The target was a peptidase M23 domain-containing protein from Streptomyces: MTTLLLSLLLALAPSAVPGVRPLPAPLSVARWWDPPPTPYAAGHRGVDLSAPVGAQIRAVASGRVHHAGPVAGRGVLSLALPNGLRTTYEPVRPLVAEGEQVRAGQVVAVLTEGSHCPAPCLHWGLLAGETYLNPLALLPRPTPRLLPDGPPAESGPAGG

The starting design was a 64-residue minibinder: MLEFKTKKEFEKALDEFIEIAAERGISSQRNKDILVLFDKDGLFGIVKLTEKKDKYRIEPLNHQ

Predicted complex (target, then binder):
């Protein structure tokens, strides 16, 4: 069993593609991913990244524009990525149209007003089907420097 | 592609796969029928999981 499982893992390696940050480094996380345990429970389906209004938003990966336009009065950009993944950006003004191909790192939107954060922020999401995943995991390893809104150094054993 | 006869065998194999990946610096996030793998550079790969009517499979997905 172990040999077959290792072979499966190694078969994936040639398809690995580095993700591109949607905003310039260092990323400032205003609110971390905290998926709700049920559809009606409180939680956070993506991450909120602090950025000024007008900030250029870059595609994390190559893909096709799945949706570009207002949803409930807020501009939303959604990209279909390979293998059924989708990534979303809001509140944004899309610079690309539905059905367009985009490349990793291409500027695809600008951040607009109307975020739910106290200061302007980009809500960035990752979906596999209907399930939300942590979009930060798409990015190359972050710098080892402390982030302003990162976890405190006192992190206890309550991780998890 | 790996195929299993029982849910118990499938779960044991999936747990071992995740552990093997983690030992090599490859983290994972599961979402129902998809396991997404990440390393220090970002997206490493995607694996499809099947659990339907006694069909249990772990299948790699490629970008090709």
């Amino acid at each position: 069993m172990t040999t077959l499982l290792l072979s499966l893992l190694l078969a994936l390696a040639p398809s690995a593609v580095p993700g591109v940050r949607p905003l310039p480094a260092p990323l400032s996380v205003a609110r971390w991913w905290d998926p709700p345990p049920t559809p009606y429970a409180a939680g956070h389906r993506g991450v909120d990244l602090s950025a000024p209004v007008g900030a250029q938003i870059r595609a994390v990966a190559s893909g096709r524009v799945h949706h570009a336009g207002p949803v409930a009065g807020r501009g939303v950009l959604s990209l279909a990525l390979p293998n059924g993944l989708r990534t979303t950006y809001e509140p944004v003004r899309p610079l690309v149209a539905e059905g367009e191909q985009v490349r990793a790192g291409q500027v695809v939107a600008v951040l607009t007003e109307g975020s739910h954060c106290p200061a302007p922020c980009l809500h960035w999401g990752l979906l596999a089907g209907e399930t939300y995943l942590n979009p930060l995991a798409l990015l190359p390893r972050p710098t080892p420097r402390l982030l302003p809104d990162g976890p405190p150094a006192e992190s206890g054993p309550a991780g998890g | 592609m790996l195929e299993f006869k029982t849910k118990k065998e499938f779960e044991k194999a999936l747990d071992e796969f995740i552990e093997i990946a983690a030992e090599r610096g490859i983290s994972s996030q599961r979402n129902k029928d998809i396991l997404v793998l990440f390393d220090k550079d970002g997206l490493f790969g995607i694996v499809k999981l099947t659990e339907k009517k006694d069909k249990y499979r772990i299948e790699p997905l490629n970008h090709q």

The binder's first helix and nearby strands lay against the target's leucine-rich N-terminal segment, from Met1 to Ala13. Its sheet also met the target's Asn83 and Leu85 and the stretch from Ala128 to Arg141. Every structure and binding verdict here came from computation, and none was measured. Each round mutated the best binder so far, called the parent.

## Round 1

Methionine in place of Phe17, with glutamate in place of Lys40, was predicted to be worse. Phe17, on the first helix, had rested against the target's Leu5, Leu8 and Leu9, while Lys40, in a loop, shared a backbone hydrogen bond with the target's Arg141. The variant could not be placed reliably, and either mutation might have been responsible.

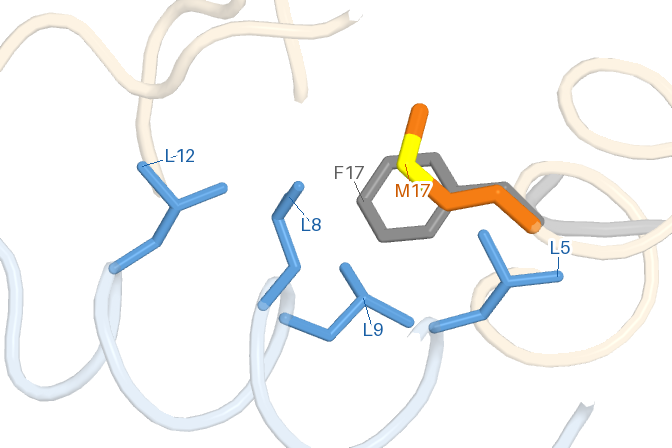
Methionine in place of Phe17, with the old side chain gray, the new one orange and the target's Leu5, Leu8, Leu9 and Leu12 blue. The close-ups each come from a single predicted structure, whose polar contacts are dashed; the text follows the consensus of the predictions, so the two can differ.

## Round 2

Asparagine in place of Asp41 left predicted engagement comparable to the parent's. This loop residue only grazed the target, near Pro18 and Pro140, with or without its charge. The binder's Glu16 gained contact with the target's Thr2, but the parent was kept.

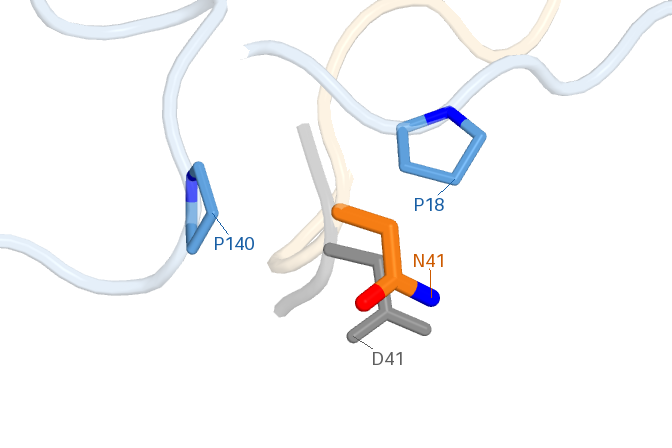
Asparagine in place of Asp41, with the target's Pro18 and Pro140.

## Round 3

Predicted binding with alanine in place of Lys32 and serine in place of Asp41 was about the same. Neither residue at loop position 32 held a lasting contact, and Ser41 merely brushed the target, which probably explained the tolerance.

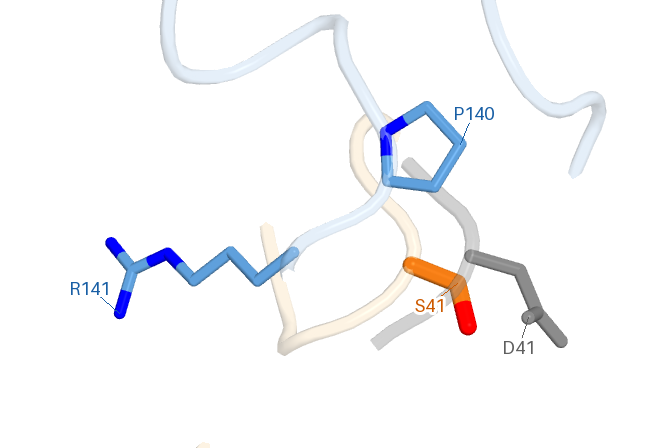
Serine in place of Asp41, with the target's Pro140 and Arg141.

## Round 4

Next came glutamine in place of Lys32, which hardly changed predicted binding. Glutamine found no steady partner either, suggesting that the lysine's charge mattered little in this parent.

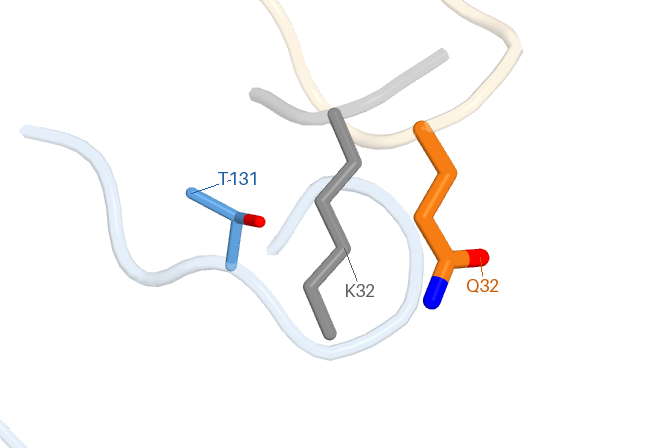
Glutamine in place of Lys32, with the target's Thr131.

## Round 5

For tyrosine in place of Val47 and lysine in place of Leu61, the computed call was worse. Val47, on the fourth strand, had skimmed the target's Leu12, and Leu61, in the closing loop, its Asn83. Such faint contacts did not explain why the variant's placement became uncertain.

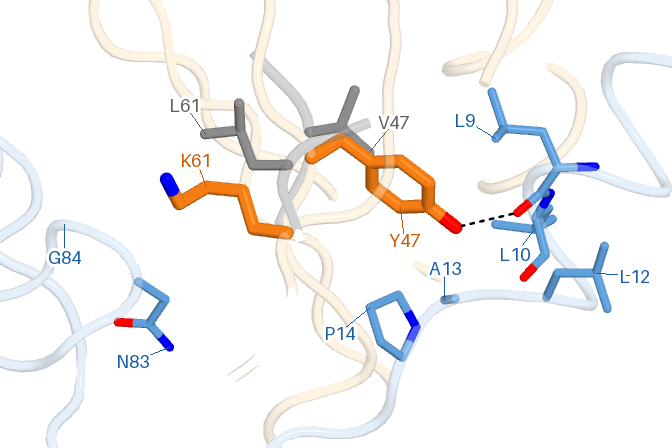
Tyrosine in place of Val47 and lysine in place of Leu61, with target residues including Leu12 and Asn83.

## Round 6

Tryptophan in place of Asn31 and phenylalanine in place of Leu43 reduced predicted engagement. Asn31, on the second strand, had hydrogen-bonded to the target's Thr131 and Ala128 backbone, while Leu43, on the fourth, met its Leu138. No dependable arrangement emerged, perhaps because one or both rings were too bulky.

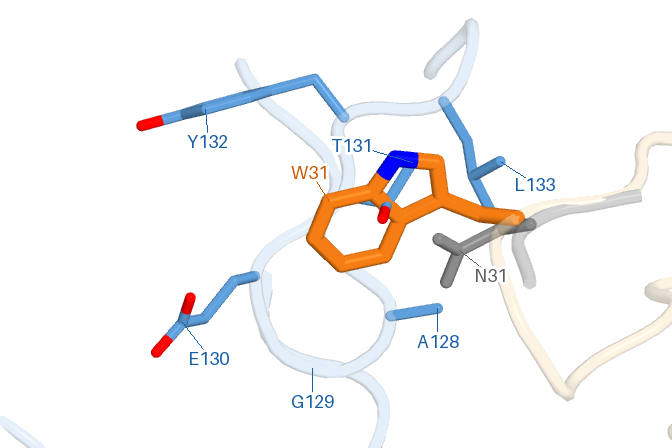
Tryptophan in place of Asn31, overlaid on the parent's pose beside target residues Ala128 to Leu133.

## Round 7

Predicted binding with valine in place of Phe17 and glutamine in place of Lys40 was far weaker, and the binder's position was again unclear. A backbone hydrogen bond can usually survive a side-chain swap, so the lost ring against the target's leucines was the likelier cause here and in round 1. Neither round isolated it.

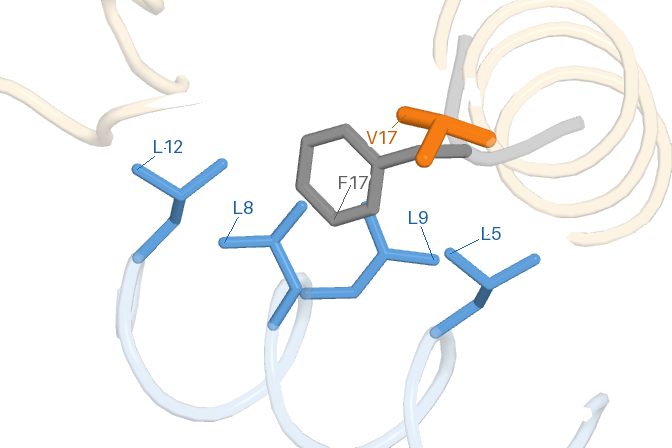
Valine in place of Phe17, with the target's Leu5, Leu8, Leu9 and Leu12.

## Round 8

Leucine in place of Ile46 did little to predicted binding. Both isomers lay against the target's Asn83 and Leu85 from the fourth strand, so exact branching appeared unimportant. The starting design remained the parent.

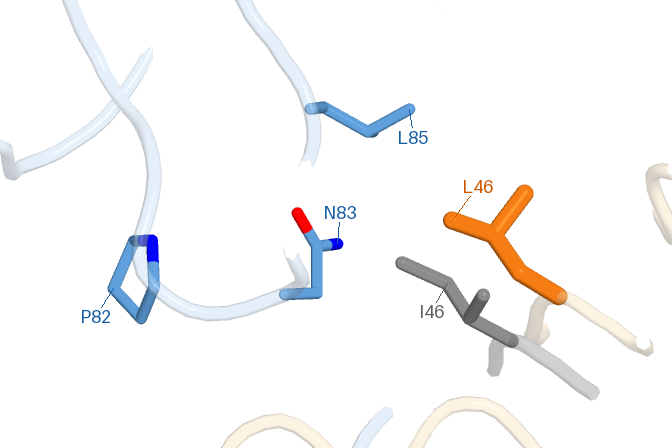
Leucine in place of Ile46, with the target's Pro82, Asn83 and Leu85.

## Round 9

Phenylalanine in place of Asn31 and of Gly45 was predicted to be far worse, leaving no trustworthy model of the complex. A phenyl ring could not make Asn31's side-chain hydrogen bonds. Gly45, on the fourth strand just touching the target's Leu12, may also have lacked room for a ring.

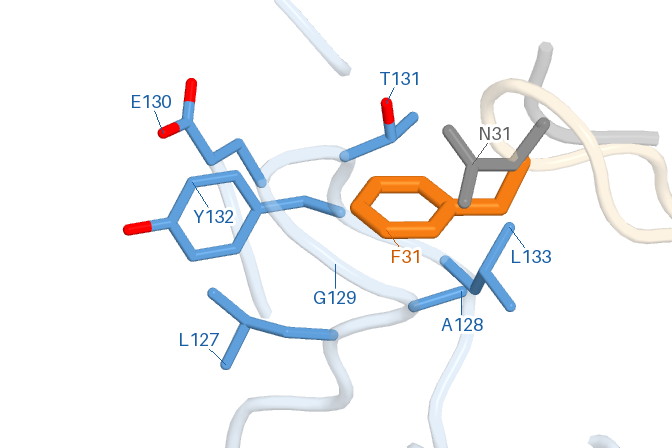
Phenylalanine in place of Asn31, overlaid on the parent's pose beside target residues Leu127 to Leu133.

## Round 10

Tryptophan in place of Phe44 and asparagine in place of His63 improved predicted engagement, giving a new parent. On the fourth strand, Trp44 kept phenylalanine's contacts with the target's Leu9, Leu12 and Ala13, reached Pro14, and hydrogen-bonded to the Leu9 backbone, presumably through its indole NH. In the tail, Asn63 gave up histidine's contact with the target's Pro82. Elsewhere, the binder's Gln29 and Asn31 picked up the target's Trp33, and Asn31 also its Pro35. Neither mutation could be credited alone.

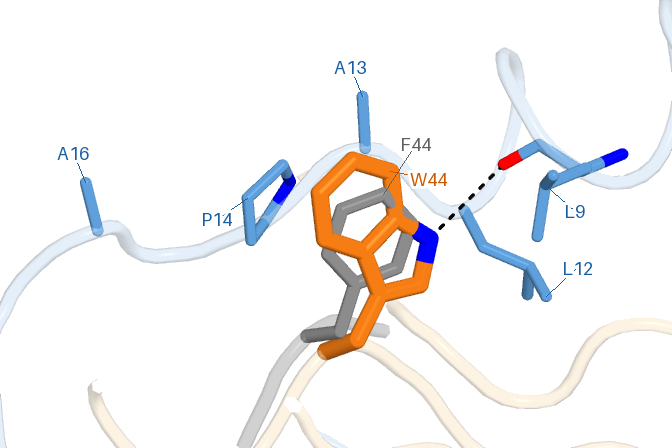
Tryptophan in place of Phe44, with target residues including Leu9, Leu12, Ala13 and Pro14.

## Round 11

Predicted binding with leucine in place of Phe38 and glutamine in place of Leu61 was far weaker, with no settled placement. Phe38, on the third strand, had covered the target's Ala137, whereas Leu61 was peripheral. Leucine may have underfilled the ring's space, though glutamine could also have contributed.

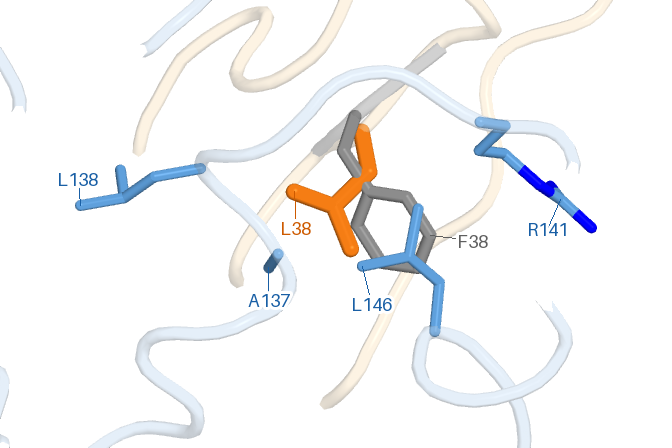
Leucine in place of Phe38, overlaid on the parent's pose with target residues including Ala137 and Arg141.

## Round 12

Asparagine in place of Asp41 returned, this time helping predicted binding, and was carried forward. Asn41 still only grazed the target's Pro18 and Pro140, and the binder's Glu16 again gained contact with the target's Thr2. These changes resembled those of round 2, so they did not explain the different outcome.

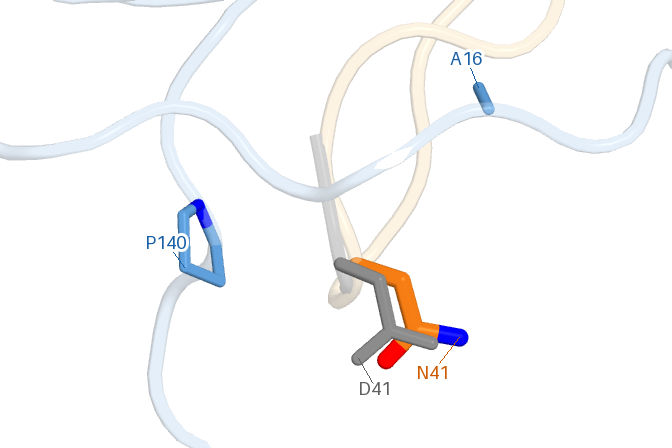
Asparagine in place of Asp41, with the target's Ala16 and Pro140.

## Round 13

For serine in place of Asn31, the computed call was far worse. Asn31 had by now nestled against the target's Trp33, Pro35 and Thr131, hydrogen-bonding to its Tyr132 backbone. Serine bonded instead to the target's Thr131 and Ala128 backbone, as asparagine originally had. The binder also lost hydrogen bonds from Gln29 to the target's Asn134 and from Asp33 to its Thr131. Serine was probably too short to sustain the newer arrangement.

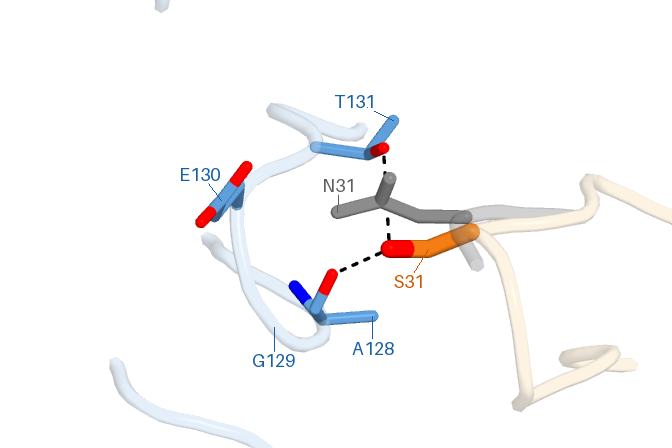
Serine in place of Asn31, with the parent overlaid on the variant's pose beside target residues Ala128 to Thr131.

## Round 14

Phenylalanine in place of both Trp44 and Leu61 improved predicted engagement, and both mutations were kept. Restored Phe44 still met the target's Leu9 and Leu12, but lost the hydrogen bond and the Ala13 contact. Phe61 settled against the target's Gly84 and Ala128, where leucine had hardly reached. A broad ring lying over small residues plausibly supplied the gain, although it was never tested alone.

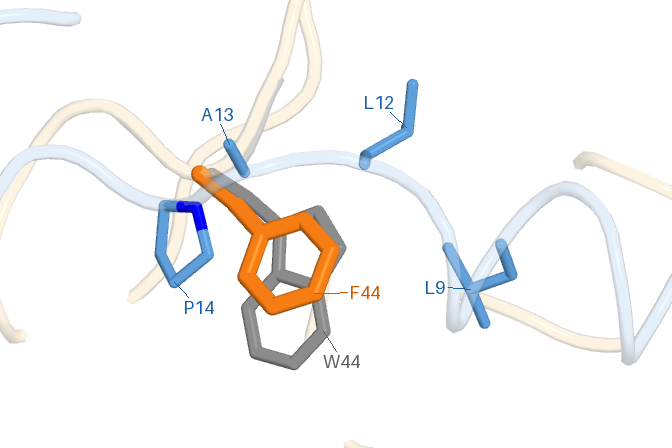
Phenylalanine in place of Trp44, with the target's Leu9, Leu12, Ala13 and Pro14.

## Round 15

Predicted binding with aspartate in place of Phe44 was far weaker. The ring had pressed against the target's Leu9 and Leu12, whereas aspartate only brushed Leu12 and Ala13. A short, charged side chain likely left this greasy patch uncovered, where either aromatic residue had covered it.

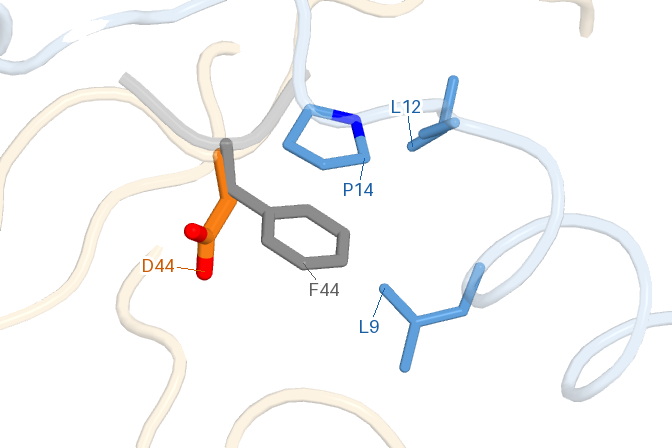
Aspartate in place of Phe44, with the target's Leu9, Leu12 and Pro14.

## Round 16

Aspartate in place of Glu16, with valine in place of Ile34, hurt predicted binding badly. Each side chain became one carbon shorter. On the first helix, Asp16 lost the hydrogen bond to the target's Thr2 and scarcely reached its Leu5. On the third strand, Val34 kept the target's Ala128 but lost Thr131 and Leu133. The binder's Asn31 also left the target's Trp33 and Pro35. Reach seemed to matter, though the two effects could not be separated.

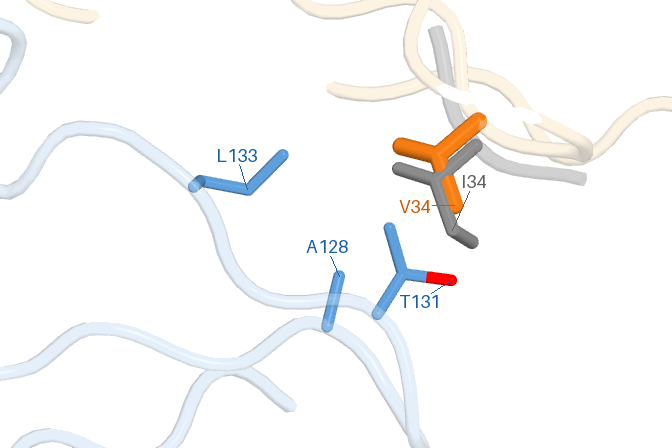
Valine in place of Ile34, with the target's Ala128, Thr131 and Leu133.

## What the predictions favored

The best design was that of round 14: MLEFKTKKEFEKALDEFIEIAAERGISSQRNKDILVLFDKNGLFGIVKLTEKKDKYRIEPFNNQ

It differed from the start at Asn41, Phe61 and Asn63, and was predicted to bind far better, with a confidently modelled interface.

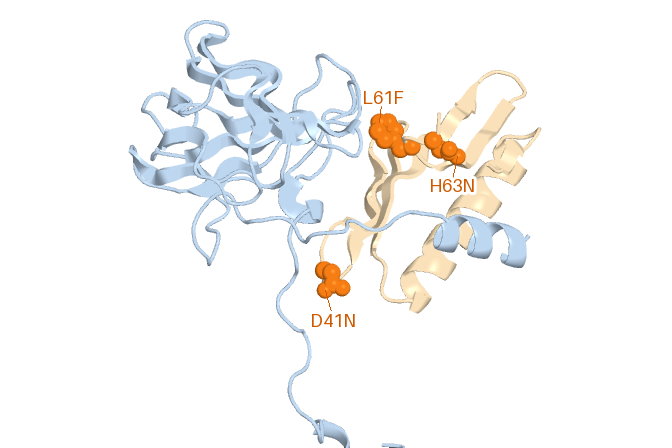
The final complex, with the target pale blue, the binder pale orange and the side chains differing from the start as orange spheres.

The predictions favored hydrophobic cover for the target's N-terminal leucines, supplied by the binder's Phe17, Ile20 and an aromatic residue at 44. They also favored an asparagine at 31, reaching the target's Trp33, Pro35 and Tyr132 backbone. Evidence from paired mutations, and so less certain, supported the binder's Phe61 over the target's Gly84 and Ala128, Phe38 over Ala137, Ile34 against Leu133, and Glu16 reaching Thr2.

Binder positions 32 and 41 tolerated the swaps tried, and 46 accepted leucine. The clearest things to avoid were aspartate at 44 and serine at 31. More tentatively, the predictions disfavored rings at 31, loss of the rings at 17 and 38, and shorter side chains at 16 and 34.